Student: The target is a JAB domain-containing protein from Xanthomonadaceae: MGDPDSCGAYFRLRLGNEEREHFEAAFLDSRNRLIATERLFSGTIDGAQVSPRIVAQRALALNATAVVLAHNHPSGHPEPSSADRAITAHLKDILQILDVRLLDHFVVTADQAVSLAVRGML

The starting minibinder is: MSEAARRSRSIRILIRKAQRLIEEFRESGNSKDRATIRRRIRVLLDIAKDDEDDEEVREVKKELRAILAQ

A model of the two together, with the target as the first chain:
């Protein structure tokens, strides 16, 4: 899980052809090695549906030091929404309290994975 | 690593973060710093809301709640 292209391809394989929205987190150790990937939420991804507490609890339980987030847009529209950006910023703040780095958030479609970090939205 | 060992480690991390926030609050000298610390306390209490079995966790949560009541 060492670079955005590899990580984007990974999540495209997991999420790119899904018919519903799913929100996943890859939990990483201090050497950025994958501990686990978990599908934490399904359905509309907005601030009301994604529980930052659950993401934080899983990071703590797995002893993760870093997290990469991903969700898909079944519509095929790859651009991060304002809601996507808001939940990302909120999760970054919460994870920082636990000394867990939020490395990136990918918006995934069948055709591509858009990195919020590359877009300067992290 | 067993589940019990992971749970013990998680509890120790939680306690250490709580103690750090308590100390930062006691050392803070202005309302802006204290507001930031209170926000972080609220987040930590929410993360730990189901962790009531450990005596030391209960004690740090009590102190965190006391800070929020000020």
């Amino acid at each position: 899980m060492g670079d955005p292209d590899s990580c984007g391809a990974y999540f495209r394989l997991r999420l790119g052809n899904e018919e519903r929205e799913h929100f996943e987190a890859a939990f990483l150790d201090s050497r950025n090695r994958l501990i686990a990937t978990e599908r934490l939420f399904s359905g509309t991804i907005d601030g009301a549906q994604v529980s930052p507490r659950i993401v934080a609890q899983r990071a703590l339980a797995l002893n993760a030091t870093a997290v990469v987030l991903a969700h898909n847009h079944p519509s095929g529209h790859p651009e991060p929404s304002s809601a996507d950006r808001a939940i990302t910023a909120h999760l970054k703040d919460i994870l920082q309290i636990l000394d867990v780095r939020l490395l990136d958030h990918f918006v995934v479609t069948a055709d591509q994975a858009v990195s919020l970090a590359v877009r300067g939205m992290l | 690593m067993s589940e019990a060992a992971r749970r013990s480690r998680s509890i120790r991390i939680l306690i250490r973060k709580a103690q750090r926030l308590i100390e930062e609050f006691r050392e803070s000298g202005n309302s802006k710093d204290r507001a930031t610390i209170r926000r972080r306390i609220r987040v930590l209490l929410d993360i730990a809301k189901d962790d009531e079995d450990d005596e030391e966790v209960r004690e740090v949560k009590k102190e965190l709640r006391a800070i929020l009541a000020q």

How does it sit?

Tutor: It has no reliable placement on the target. All structures and binding effects here are predicted by a model, not measured in a laboratory.

Student: What does p.Arg39Met do, in the binder's second helix?

Tutor: Arg39 has no defined partner, and the design ranks about the same. Methionine leaves the placement unsettled, so the start remains our baseline, the design to beat.

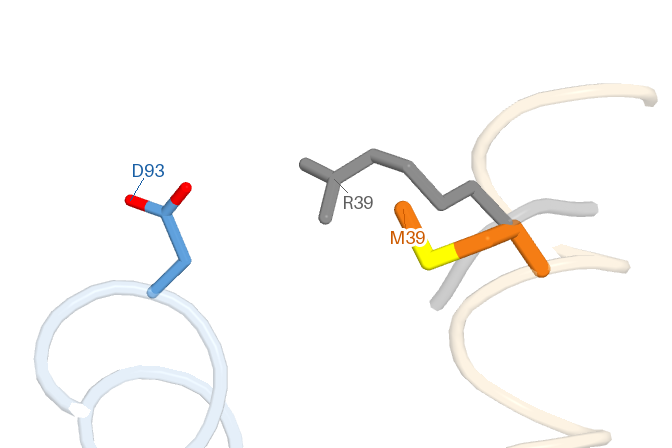
Edit p.Arg39Met near target Asp93, with the old side chain gray, the new one orange and target residues blue. The close-ups each come from a single predicted structure, whose polar contacts are dashed; a bond that most other predictions lack is treated as absent in the text.

Student: And p.Asp46Glu/p.Lys49Glu/p.Asp51Phe, in that helix and the following loop?

Tutor: These residues also lack defined partners. The ranking holds level, and the binder still finds no clear site.

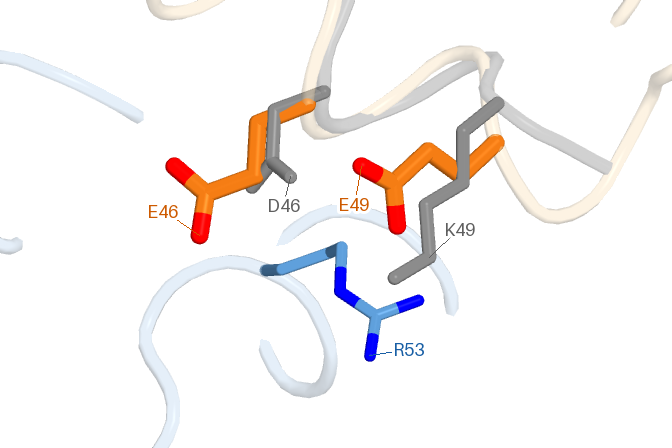
Edits p.Lys49Glu and p.Asp46Glu near target Arg53.

Student: What about p.Arg9Asn/p.Asp46Glu/p.Ile47Val?

Tutor: Neither Arg9, in the first helix, nor the others have established contacts. Again the rank is similar and the placement uncertain.

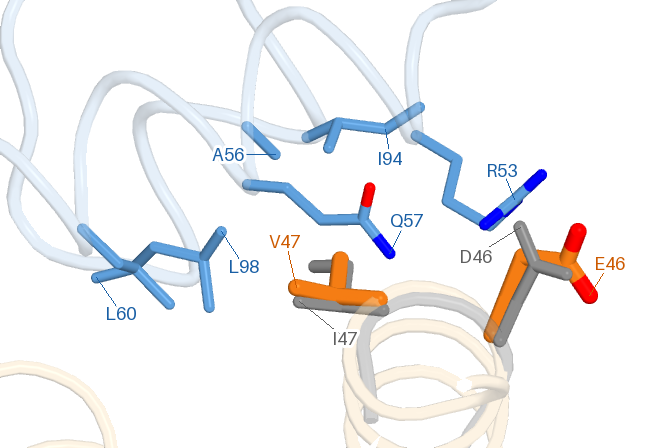
Edits p.Ile47Val and p.Asp46Glu near target Arg53, Ala56 and Leu98.

Student: Suppose positive charge is reduced, with p.Arg9Leu/p.Lys17Glu/p.Arg40Lys?

Tutor: None of these has a known partner in the baseline. The design ranks lower, with no trustworthy interface to explain why.

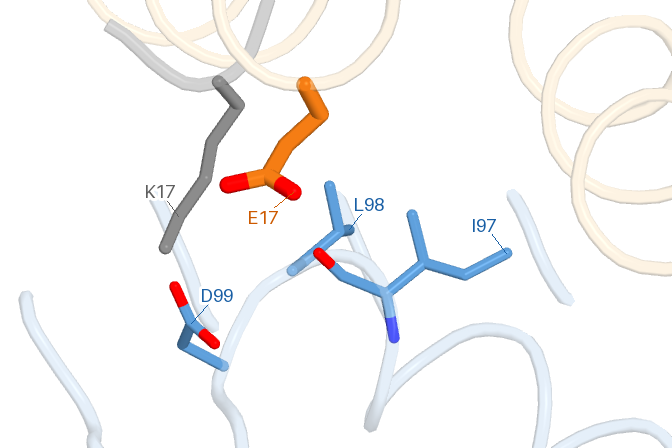
Edit p.Lys17Glu near target Ile97, Leu98 and Asp99.

Student: How does p.Arg9Ser/p.Lys17Pro/p.Asp46Leu fare?

Tutor: Starting from the same unplaced residues, it ranks lower and stays unplaced. Proline may disrupt the first helix, though its effect isn't isolated.

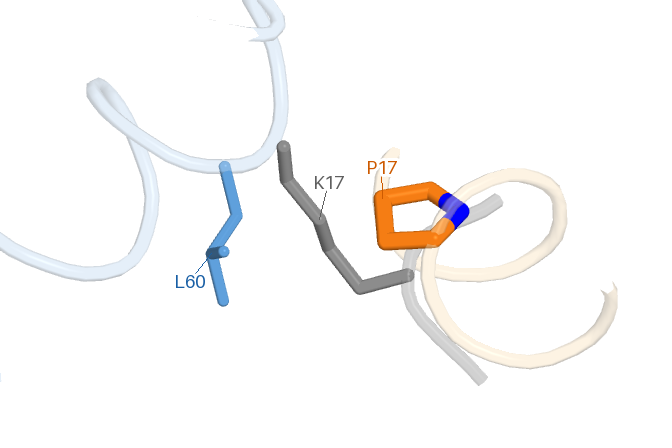
Edit p.Lys17Pro near target Leu60, with the old binder laid onto the new pose.

Student: And p.Arg6Glu/p.Asp46Tyr/p.Asp51Tyr?

Tutor: The old residues have no settled contacts. This design ranks far higher and becomes the baseline, now clearly docked. Binder Glu6 forms a salt bridge with target Arg58 and rests against Ala61. Tyr46 lies against target Arg53, with hydrogen bonds involving both backbones, and Tyr51 leans on target Gln57. Charge pairing and broad aromatic surfaces plausibly help, but no single edit can take the credit.

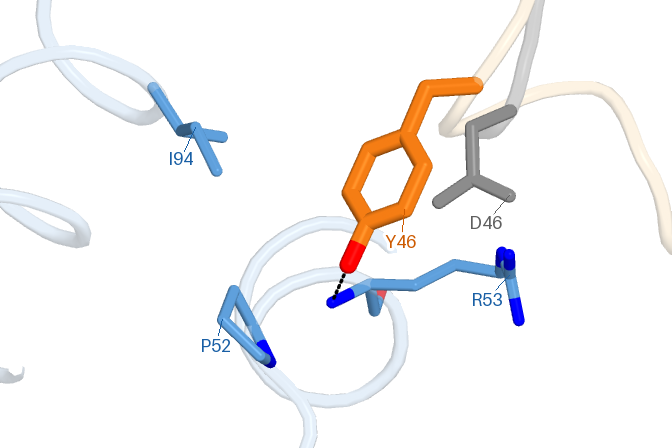
Edit p.Asp46Tyr with target Pro52, Arg53 and Ile94.

Student: What happens with p.Arg40Thr/p.Ile47Val/p.Asp50Asn?

Tutor: Binder Arg40 touches target Ile97, and Asp50 hydrogen-bonds to target Gln57. Ile47 nestles against target Ala56, Ile94 and Leu98, its backbone bonding to Gln57. The result ranks far lower, and the docking becomes unreliable. Shorter side chains may underfill the hydrophobic patch, or losing aspartate's charge may matter.

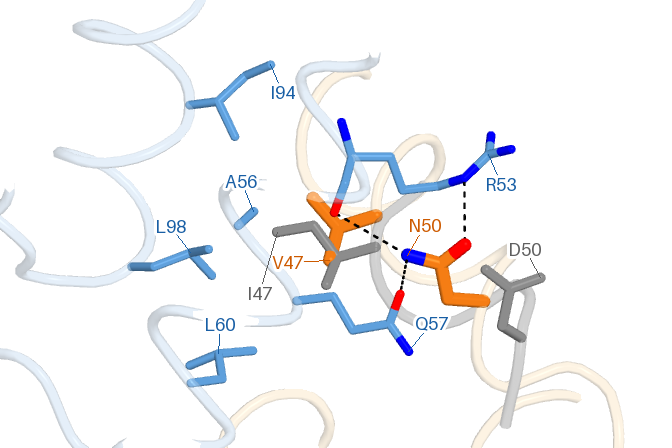
Edits p.Ile47Val and p.Asp50Asn with target Ala56, Gln57 and Leu98.

Student: What about p.Arg39Tyr alone?

Tutor: Binder Arg39 only grazes target Ile97. Tyrosine ranks higher and joins the baseline. It merely brushes target Asp93, so the contacts don't explain the gain.

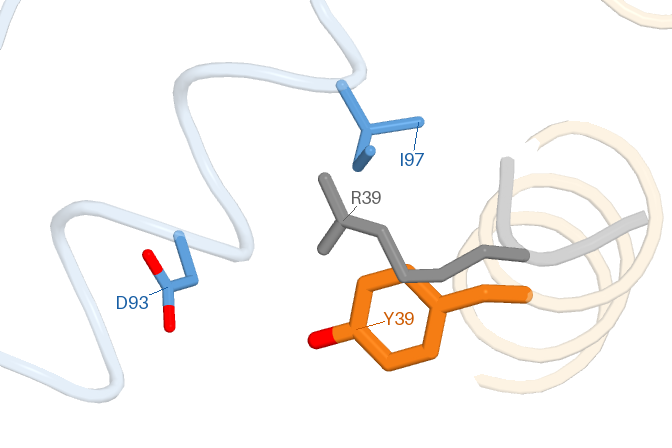
Edit p.Arg39Tyr with target Asp93 and Ile97.

Student: And p.Lys17Gln/p.Ile47Ser/p.Tyr51Phe?

Tutor: Binder Lys17 forms a salt bridge with target Asp99, touches Leu98 and hydrogen-bonds to its backbone. Ile47 fills the hydrophobic patch, and Tyr51 meets target Gln57. The design ranks far lower, with no dependable placement. Losing the charge pair and putting polar serine in that patch are both plausible causes.

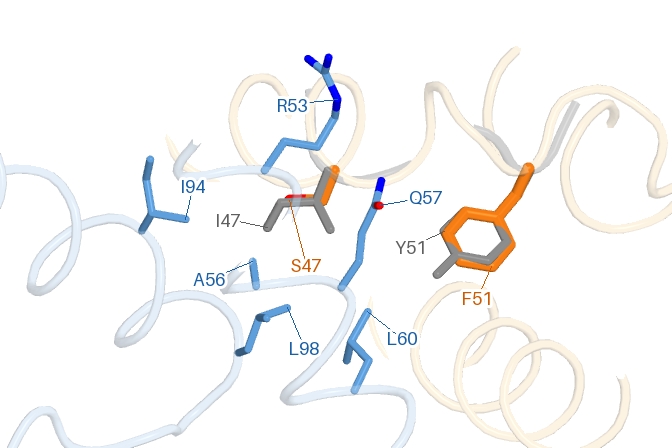
Edits p.Ile47Ser and p.Tyr51Phe with target Ala56, Gln57 and Leu98, the variant laid onto the earlier pose.

Student: Does p.Ser10Ala matter, in the first helix?

Tutor: Binder Ser10 hydrogen-bonds to the backbone of target Ala61. With alanine the design ranks higher, giving a new baseline. Ala10 fits against target Leu60 and Ala61, while binder Tyr39 gains contact with Ile97 and Ile47 loses Ile94. A small, nonpolar, helix-favoring residue probably suits this spot better than a hydroxyl.

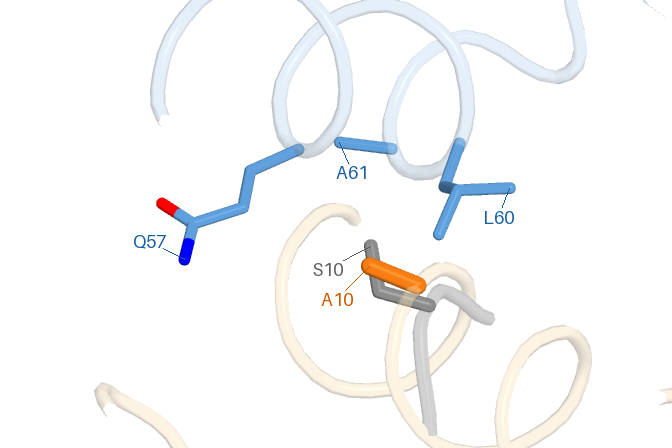
Edit p.Ser10Ala with target Gln57, Leu60 and Ala61.

Student: What about p.Ile67Thr, in the third helix?

Tutor: Ile67 has no lasting contact with the target. The rank hardly moves, so the baseline stays. Threonine is also off the interface, although binder Tyr46 loses its contact with target Pro52.

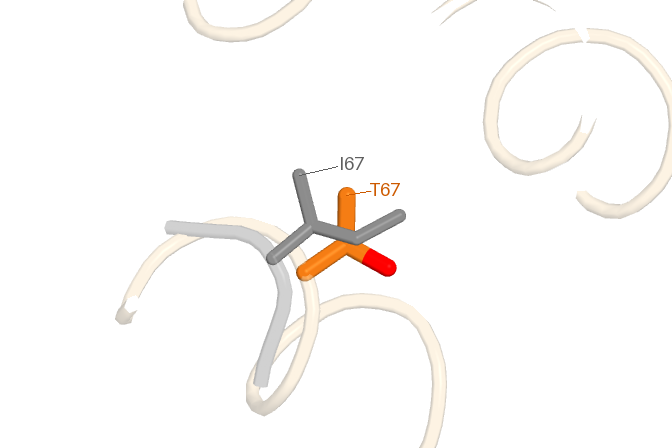
Edit p.Ile67Thr, with no target residue close enough to draw.

Student: And p.Arg40Leu/p.Tyr46Ser/p.Tyr51Thr?

Tutor: Binder Arg40 meets target Ile97, Tyr46 covers Pro52 and Arg53, and Tyr51 meets Gln57. This combination ranks far lower and loses its defined pose. Removing both rings likely strips away too much contact surface, though Leu40 could contribute.

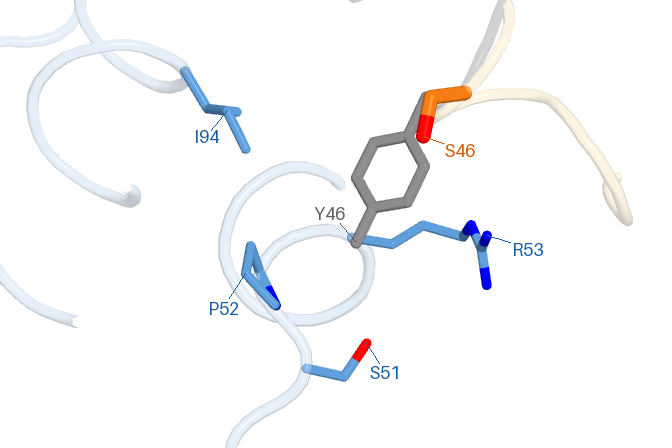
Edit p.Tyr46Ser with target Pro52, Arg53 and Ile94, the variant laid onto the earlier pose.

Student: How about p.Lys61Met?

Tutor: Binder Lys61, in the third helix, makes no consistent target contact. The ranking is essentially unchanged, presumably because methionine makes none either.

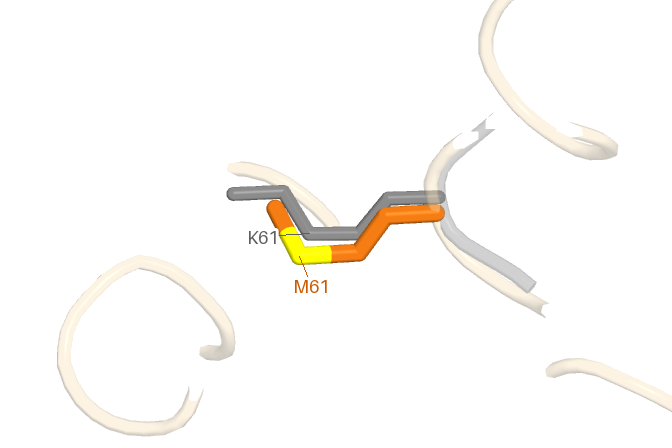
Edit p.Lys61Met, with no target residue close enough to draw.

Student: What does p.Arg9Asn/p.Glu24Ala/p.Tyr46Glu do?

Tutor: Binder Arg9 hydrogen-bonds to the target's Ala61 backbone and touches Asn63. Glu24 is off the interface, and Tyr46 covers target Pro52 and Arg53. The design ranks level with the baseline, which stays. Asn9 keeps the backbone bond, Glu46 and Asp50 form salt bridges with target Arg53, and binder Lys49 no longer crowds that like charge. Better electrostatics may offset the missing ring.

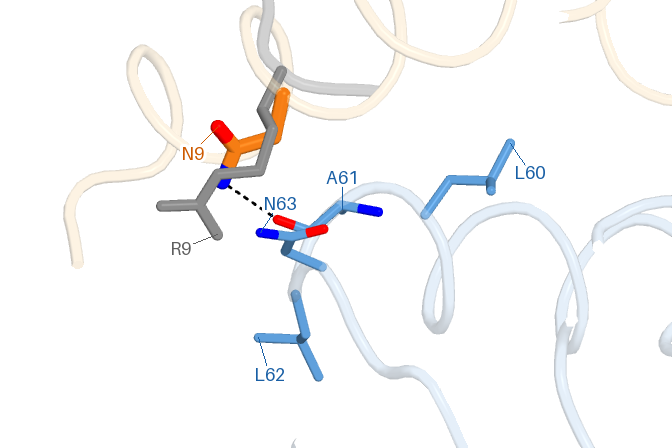
Edit p.Arg9Asn with target Leu60, Ala61 and Asn63.

Student: And p.Arg9Asn/p.Tyr46Glu/p.Glu63Arg?

Tutor: Binder Arg9 and Tyr46 start as just described, and Glu63, in the third helix, has no steady partner. It is another near tie, and isn't kept. The same backbone bond and salt bridges appear, binder Met1 reaches target Leu62, and Arg63 stays off the interface. The Asn9 and Glu46 pairing thus seems a workable alternative.

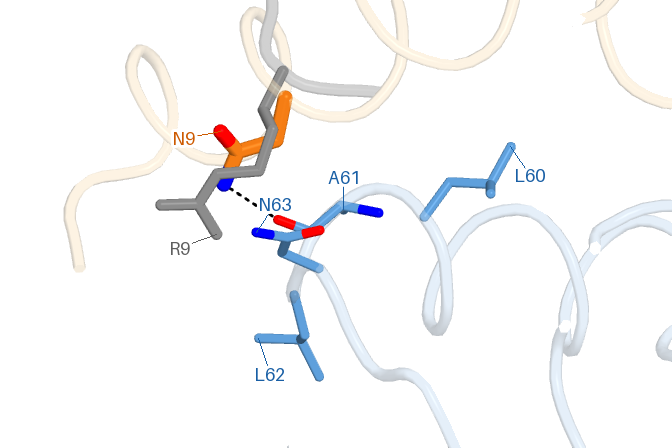
Edit p.Arg9Asn beside target Ala61, Leu62 and Asn63.

Student: What about p.Tyr51Leu?

Tutor: The binder's ring rests on target Gln57. Leucine ranks lower and is dropped. It scarcely reaches Gln57, and binder Asp50 loses its packing there too, although Ile47 regains target Ile94. A flat ring probably covers the glutamine better than a branched chain.

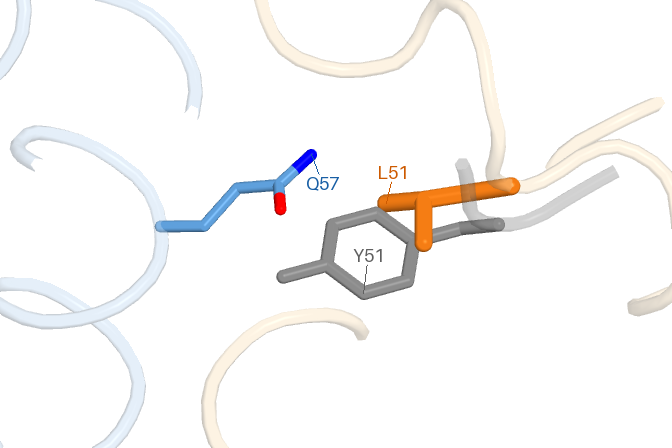
Edit p.Tyr51Leu with target Gln57.

Student: And p.Ala10Ile?

Tutor: Binder Ala10 sits against target Leu60 and Ala61. The design ranks far lower. Isoleucine adds contact with target Gln57, and binder Tyr46 and Ile47 pick up Ile94, but Tyr46 loses a backbone hydrogen bond to Arg53 and Asp50 loses packing on Gln57. The extra bulk likely shifts the binder, so more contact need not mean a better fit.

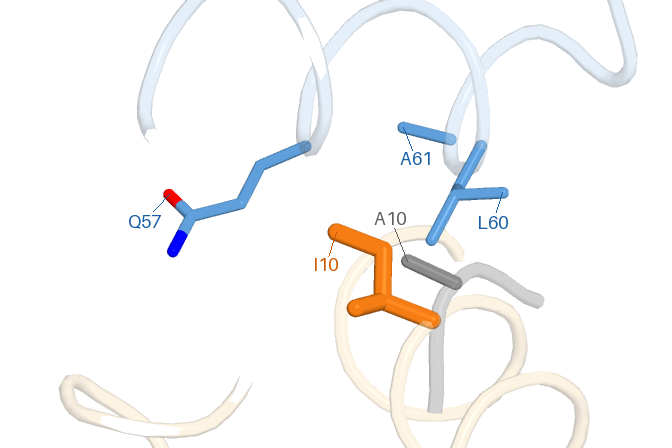
Edit p.Ala10Ile with target Gln57, Leu60 and Ala61.

Student: Which design is best overall?

Tutor: The one carrying p.Arg6Glu/p.Ser10Ala/p.Arg39Tyr/p.Asp46Tyr/p.Asp51Tyr, which ranks far higher than the start and has a confidently predicted interface: MSEAAERSRAIRILIRKAQRLIEEFRESGNSKDRATIRYRIRVLLYIAKDYEDDEEVREVKKELRAILAQ

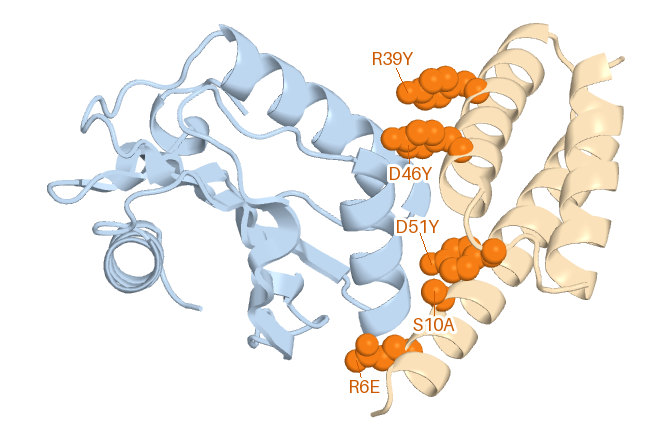
The final complex, target pale blue and binder pale orange, with side chains that differ from the start as orange spheres.

Student: So what does this target want?

Tutor: The predictions favor two helices covering the target's hydrophobic Ala56, Leu60, Ala61, Ile94, Ile97 and Leu98. The binder supplies a small Ala10, nonpolar Ile13, Leu14, Val43 and Ile47, and Tyr39 and Arg40 against Ile97. Around that core, binder Glu6 and Lys17 pair with target Arg58 and Asp99, while Asp50 and an aromatic Tyr51 meet Gln57. Position 9 offers a hydrogen bond to the target's Ala61 backbone. Position 46 faces target Arg53 with tyrosine, or with glutamate alongside Asn9.

The predictions disfavor bulk at binder position 10 and leucine at 51. Shrinking Ile47, neutralizing Lys17 or removing both tyrosines at 46 and 51 also looks risky, though that evidence comes only from combined edits. The third-helix edits make little difference.